# Reading a nanobody interface on an EAL domain

The binder covers a largely hydrophobic helical surface and a neighbouring loop stretch on an EAL domain-containing protein from Methylophaga sp. It is a nanobody (VHH), and both chains are numbered sequentially, without an antibody numbering scheme.

Target: MILLPIDELKIDKSFMDAALTDQSAQQMVQSIINIGKNLQMDVVAEGIETQAQLEMLTNFGCDRFQGYYFA

Starting nanobody: QVQLQESGGGLVQAGDSLRLSCTTSGSTSSVFLTGWFRQAPGEEREFGASIARVGIIEYADSVKGRFTISRDNAKNTVYLQMNSLKAEDTAVYYCAAVVIRRRGGNWLNLYWGQGTQVTVSS

Predicted complex (target, then binder):
Amino acid sequence: MILLPIDELKIDKSFMDAALTDQSAQQMVQSIINIGKNLQMDVVAEGIETQAQLEMLTNFGCDRFQGYYFA
Amino acid sequence: QVQLQESGGGLVQAGDSLRLSCTTSGSTSSVFLTGWFRQAPGEEREFGASIARVGIIEYADSVKGRFTISRDNAKNTVYLQMNSLKAEDTAVYYCAAVVIRRRGGNWLNLYWGQGTQVTVSS
């Protein structure tokens, strides 16, 4: 059961940056994406600037992204 | 602003139990997910267990069945009960928290504790 009255969670840029090089941060991103899918919440990854970030998130099953990469 | 404080580490014998605590402080914090990680000397920090605000729990295979993660919301504390400890469980144990910050949206930020040493002698 969702304990928060929200349909969307945003993963901060600094968190996403850490996940590129820190496997512990990466695990937490993976867990967040899995929880969001389980609860039918939107999880948006912010500050996407590189293909590596996009590929990592796609492998985790994230399908919502924002950032300068897409501009 | 958000601080995590681990406690409960120490020196024990193989087969013993320990309970680690991770207390989150901060007047505006809303913890979405708390994880326990560990780092042995010369190794990368590795996942142990996590518990989400909604109750979803994950364990690494290496600790499944021996470690139990739990939460006391009244105390803003997440516990890691470690049973049947082995020498290979020797590590610095870190808690991490994903906190919801409301700033024109529900933003998830990652915070780390300072670590607590667990040493298991055989």

Every structure here, and every gain, loss or tie, is computed rather than measured. Each mutant is built on and compared with the baseline, the best design so far. Mutations are always in the binder.

## 1. F32Y/W107Y

Summary for F32Y/W107Y: a neutral change in predicted binding. In CDR1, Y32 keeps the phenylalanine's contacts with target L9, I32 and I35. In CDR3, Y107 lies against target K10, D12 and E46, as tryptophan does. These aromatic swaps seem tolerated, even though binder N106 loses its hydrogen bond to the target E8 backbone. The baseline stays.

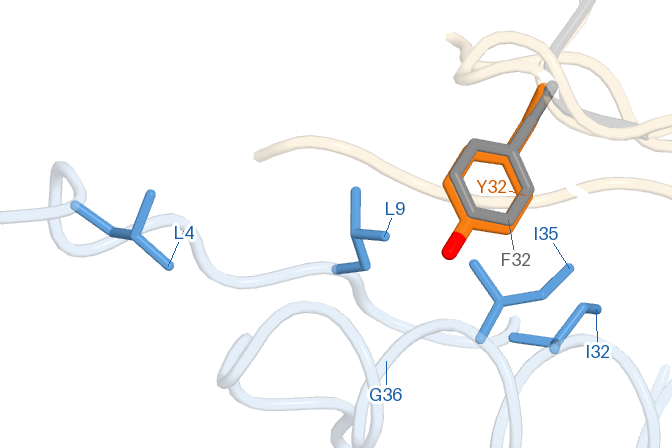
F32Y near target L9, I32 and I35, with the old side chain gray, the new one orange and target residues blue. Here and below, any dashes link polar atoms that lie close in one sampled model; only those that persist from model to model count as bonds in the text.

## 2. N106P

With N106P, predicted affinity falls. Proline keeps this CDR3 position's contact with target I6 and backbone pairing with K10, but cannot hydrogen-bond to the E8 backbone. Mutant 1 loses that bond at no net cost, so proline's rigidity may also matter.

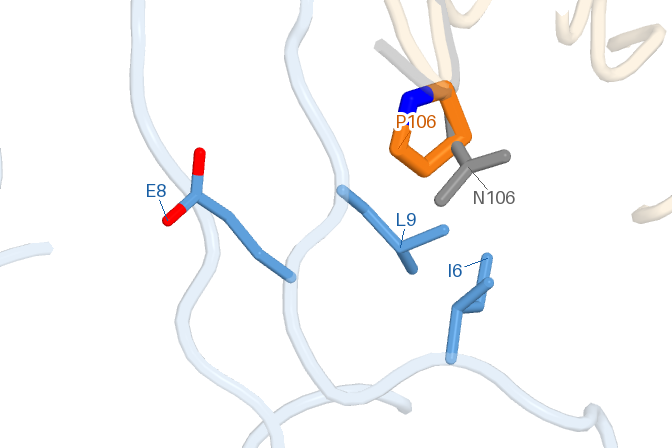
N106P beside target I6, E8 and L9.

## 3. R102M/N106V

Binding-wise, R102M/N106V is predicted to be impaired. CDR3 position 102 stays peripheral, brushing target L4 instead of I6. V106 adds contact with target L9 but, like proline, gives up the E8 bond. A polar side chain may suit 106 better, though R102M could contribute.

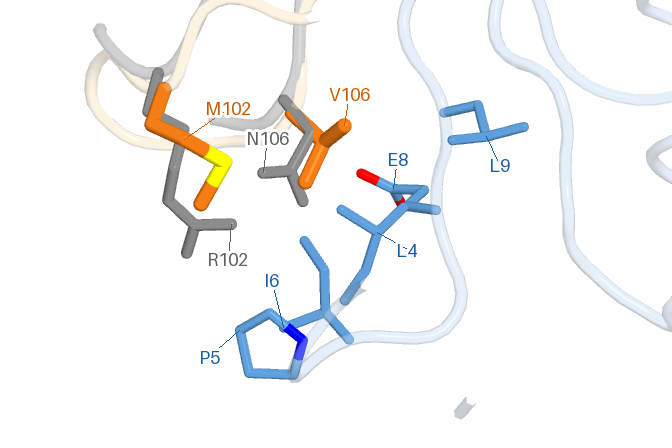
R102M and N106V near target L4, I6, E8 and L9.

## 4. N109Y

Modelled engagement of the target intensifies with N109Y. Asparagine at this CDR3 position hydrogen-bonds to target D12. Tyrosine also bonds to D12 and rests against it, so the added surface probably explains the gain. This mutant becomes the baseline.

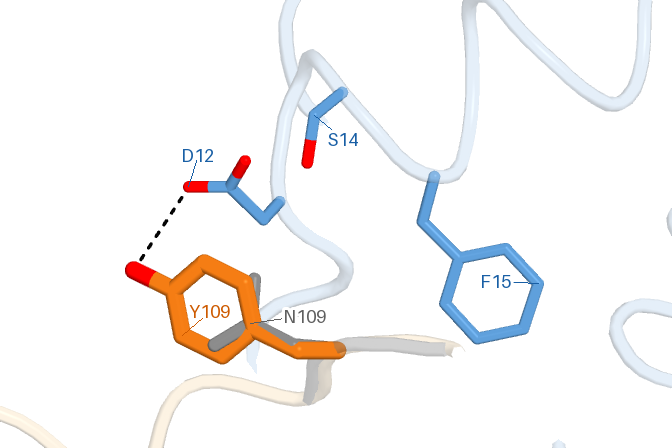
N109Y beside target D12, S14 and F15.

## 5. F32I/L110A

Summary for F32I/L110A: a large predicted setback. The complex cannot be modelled reliably, so the new contacts are unknown. In the baseline, F32 covers target L9, I32 and I35, while CDR3's L110 meets F15, A25 and M28. Shrinking both plausibly removes too much hydrophobic packing, but their shares cannot be separated.

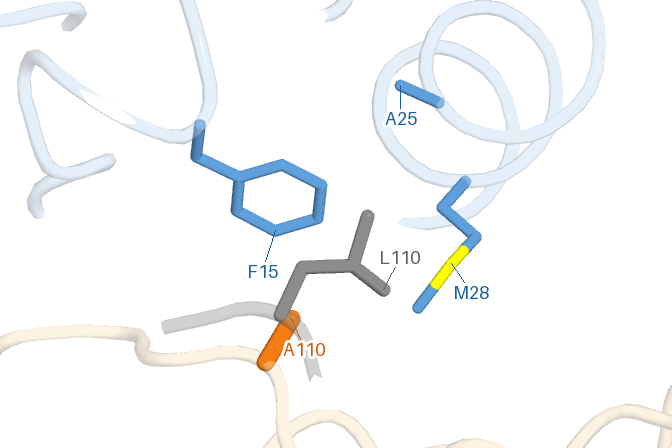
L110A with target F15, A25 and M28.

## 6. Y109D

With Y109D, computed affinity drops. Tyrosine's hydrogen bond and packing with target D12 give way to one carboxylate near another. Repulsion probably compounds the lost contact, and the baseline keeps Y109.

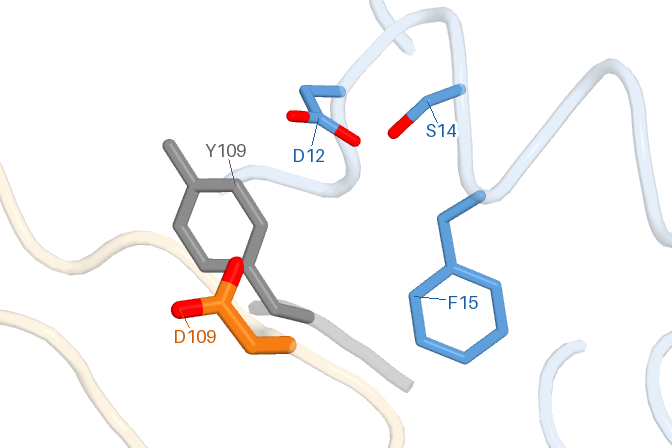
Y109D beside target D12, S14 and F15.

## 7. I100L/Y109D

The I100L/Y109D variant is also predicted to bind less well. D109 again faces the negative charge of target D12. In CDR3, L100 only grazes target L9, which isoleucine contacts firmly. Y109D is unfavorable alone, so this says little about I100L beyond its failure to compensate.

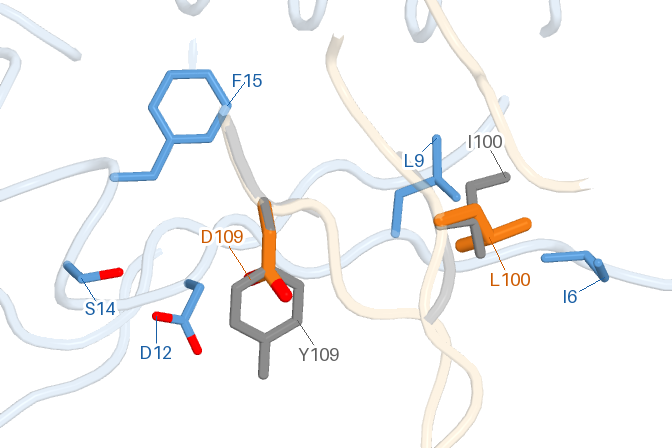
I100L and Y109D near target I6, L9, D12 and F15.

## 8. E58L

Predicted engagement persists essentially unchanged with E58L. The CDR2 glutamate hydrogen-bonds to target S31, whereas leucine makes no lasting contact. That bond appears to be worth little, perhaps because water serves both partners equally well. E58 is retained.

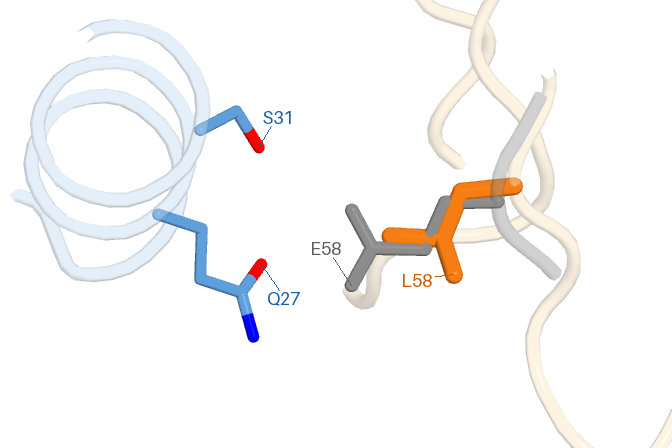
E58L near target Q27 and S31.

## 9. R53Q/L110V

Summary for R53Q/L110V: a setback in modelled binding. CDR2 position 53 loses a faint contact with target I6. The shorter V110 still reaches target F15 but no longer A25 or M28, and binder V98 also loses M28. Thinner packing on the helices is the likelier cause, although neither mutation is tested alone.

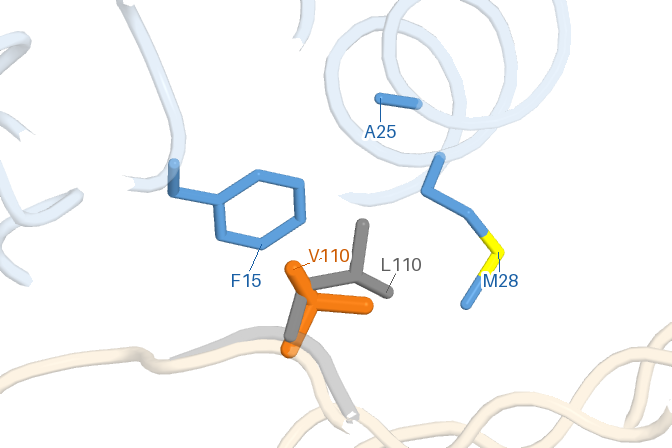
L110V with target F15, A25 and M28.

## 10. Y109P

With Y109P, expected affinity declines. Proline gives up tyrosine's interactions with target D12. Next door, binder L108 loses its backbone hydrogen bond to D12 and its contact with target I11, which binder W107 picks up. Proline seems to disturb the local backbone as well as remove a useful side chain.

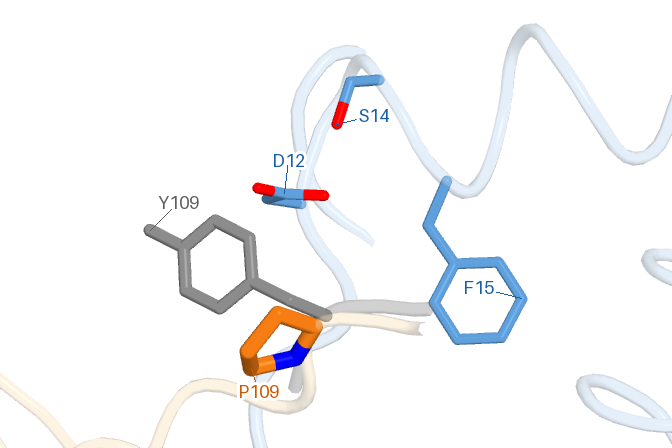
Y109P beside target D12, S14 and F15.

## 11. L33F/Y109N

Binding-wise, L33F/Y109N is severely impaired in the prediction. In CDR1, F33 adds target S31 to leucine's contacts with M28 and I35. N109 hydrogen-bonds to target D12 without tyrosine's packing, and binder L108 loses target I11 and its backbone bond to D12. Undoing mutation N109Y probably explains part of the drop, and crowding by the larger F33 may add to it.

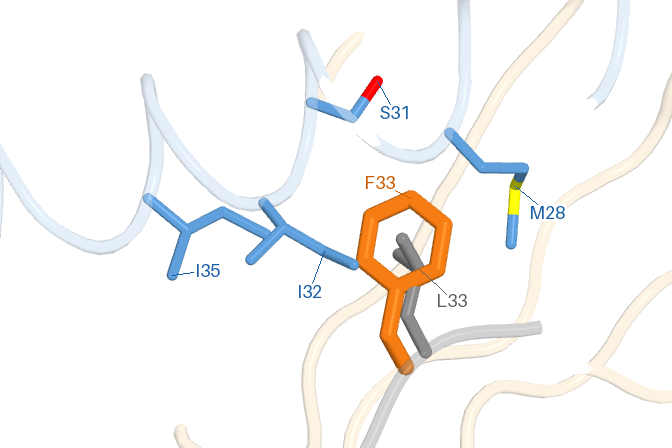
L33F among target M28, S31, I32 and I35.

## 12. W107I/L108W

Computed engagement strengthens with W107I/L108W. I107 keeps target D12 but releases K10 and E46. W108 preserves leucine's contacts with target L9 and I32 and its backbone pairing with K10 and D12. It trades packing against K10 and I11 for P5 and I6, and hydrogen-bonds to the E8 backbone.

Nearby contacts shift too: binder F32 moves from target L9 to L4, binder I56 gains target L39, and binder L33 loses target I35. A broad ring that also donates a hydrogen bond plausibly suits this site, but the gain belongs to the pair. Both mutations join Y109 in the baseline.

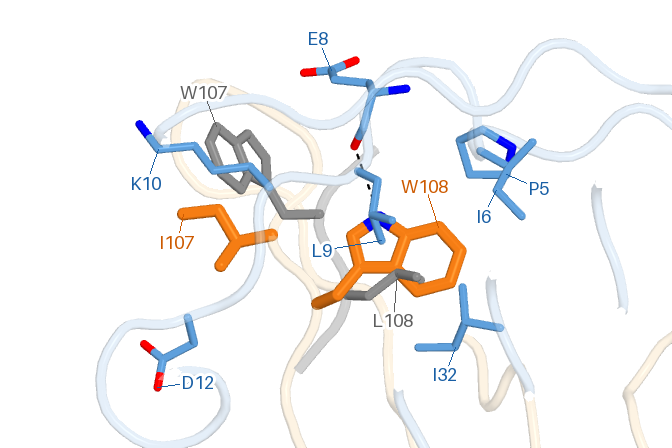
W107I and L108W with target P5, I6, E8, L9, D12 and I32.

## 13. F32D/R53Q

Summary for F32D/R53Q: a major predicted setback. No dependable binding arrangement emerges. Baseline R53 has no stable target contact, whereas F32 sits against target L4, I32 and I35. Placing a charge in that greasy patch is the more likely problem.

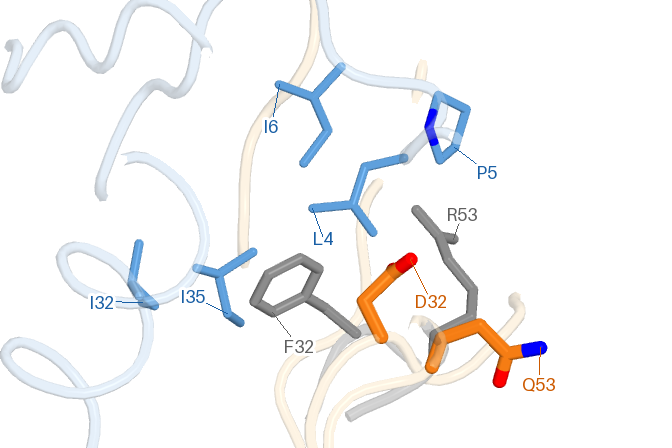
F32D and R53Q near target L4, P5, I6, I32 and I35.

## 14. G35T/R53G

With G35T/R53G, predicted affinity falls sharply. The binder again cannot be placed with confidence. Baseline G35, in CDR1, only skims target M28, and R53 holds no contact, so lost contacts do not explain this. Threonine might crowd the site, or glycine might loosen CDR2.

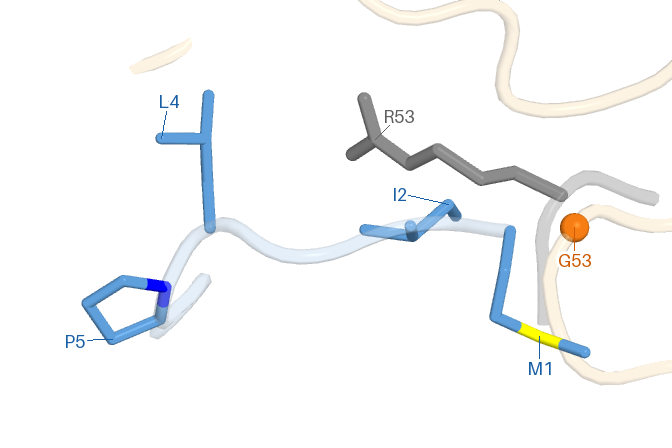
R53G near target M1, I2, L4 and P5.

## 15. G105S/W108M

Binding by G105S/W108M is modelled as weaker. In CDR3, S105 meets target K10, where glycine only brushes E8. M108 keeps the backbone pairing and target L9 and I32, and gains I11, but loses P5, I6 and the E8 hydrogen bond. Binder V54 and I56 also release target L4 and L39, respectively. Methionine may be too slender to replace the ring, though G105S could share responsibility.

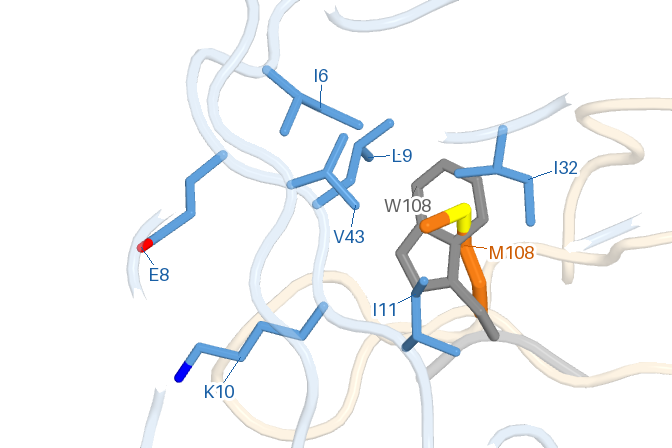
W108M among target I6, E8, L9, K10, I11 and I32.

## 16. L33V/W108L

Predicted engagement wanes with L33V/W108L. V33 still touches target M28. L108 regains target K10 and I11 but surrenders P5, I6 and the E8 bond, and CDR2 again loses contacts, including target L39. The resemblance to mutant 15 supports a preference for tryptophan, although neither mutant isolates it. The baseline stands.

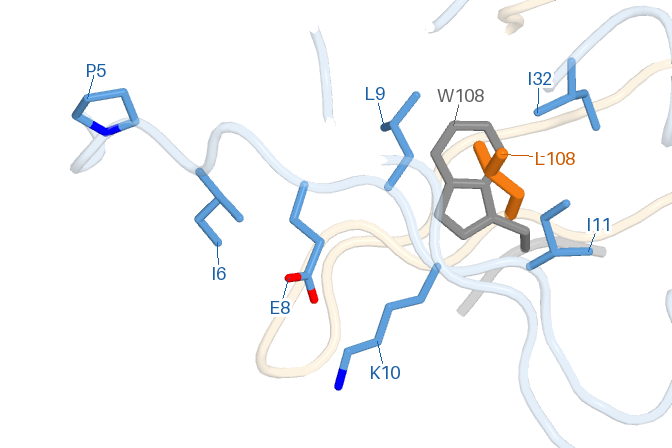
W108L among target P5, I6, E8, L9, K10, I11 and I32.

## What this target wants from a binder

The best design is mutant 12, which carries W107I/L108W/N109Y. Its interface is confidently modelled, and it is predicted to bind far better than the starting nanobody.

Final nanobody: QVQLQESGGGLVQAGDSLRLSCTTSGSTSSVFLTGWFRQAPGEEREFGASIARVGIIEYADSVKGRFTISRDNAKNTVYLQMNSLKAEDTAVYYCAAVVIRRRGGNIWYLYWGQGTQVTVSS

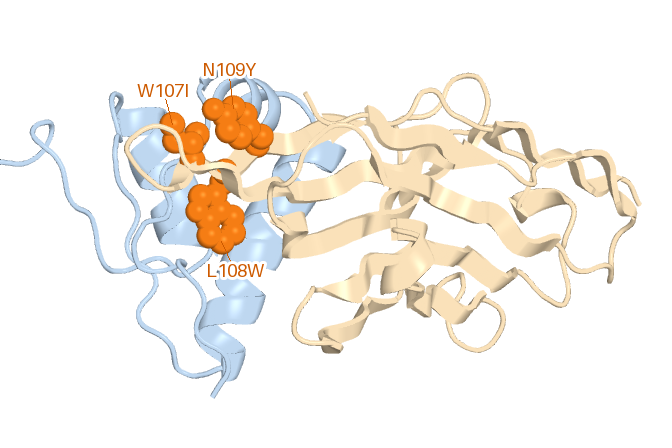
The final complex, with the target pale blue, the binder pale orange and side chains that differ from the start as orange spheres.

The predictions favor a CDR3 whose backbone pairs with target K10 and D12. Binder position 108 does best as tryptophan, alongside I107, spanning target P5, I6, L9 and I32. Position 109 favors tyrosine against target D12, and 106 appears to prefer asparagine near target E8.

On the helices, the models favor an aromatic residue at binder 32 against target I32 and I35, and leucine at 110 reaching target F15, A25 and M28. Binder L33, V54, I56, V98 and framework F37 extend this hydrophobic cover, while the polar contact from E58 seems dispensable.

The predictions argue against an acid facing target D12 and against proline at binder 106 or 109. With less certainty, because the mutations come in pairs, they also disfavor charge at 32, smaller side chains at 32, 108 or 110, and extra bulk at 33 or 35.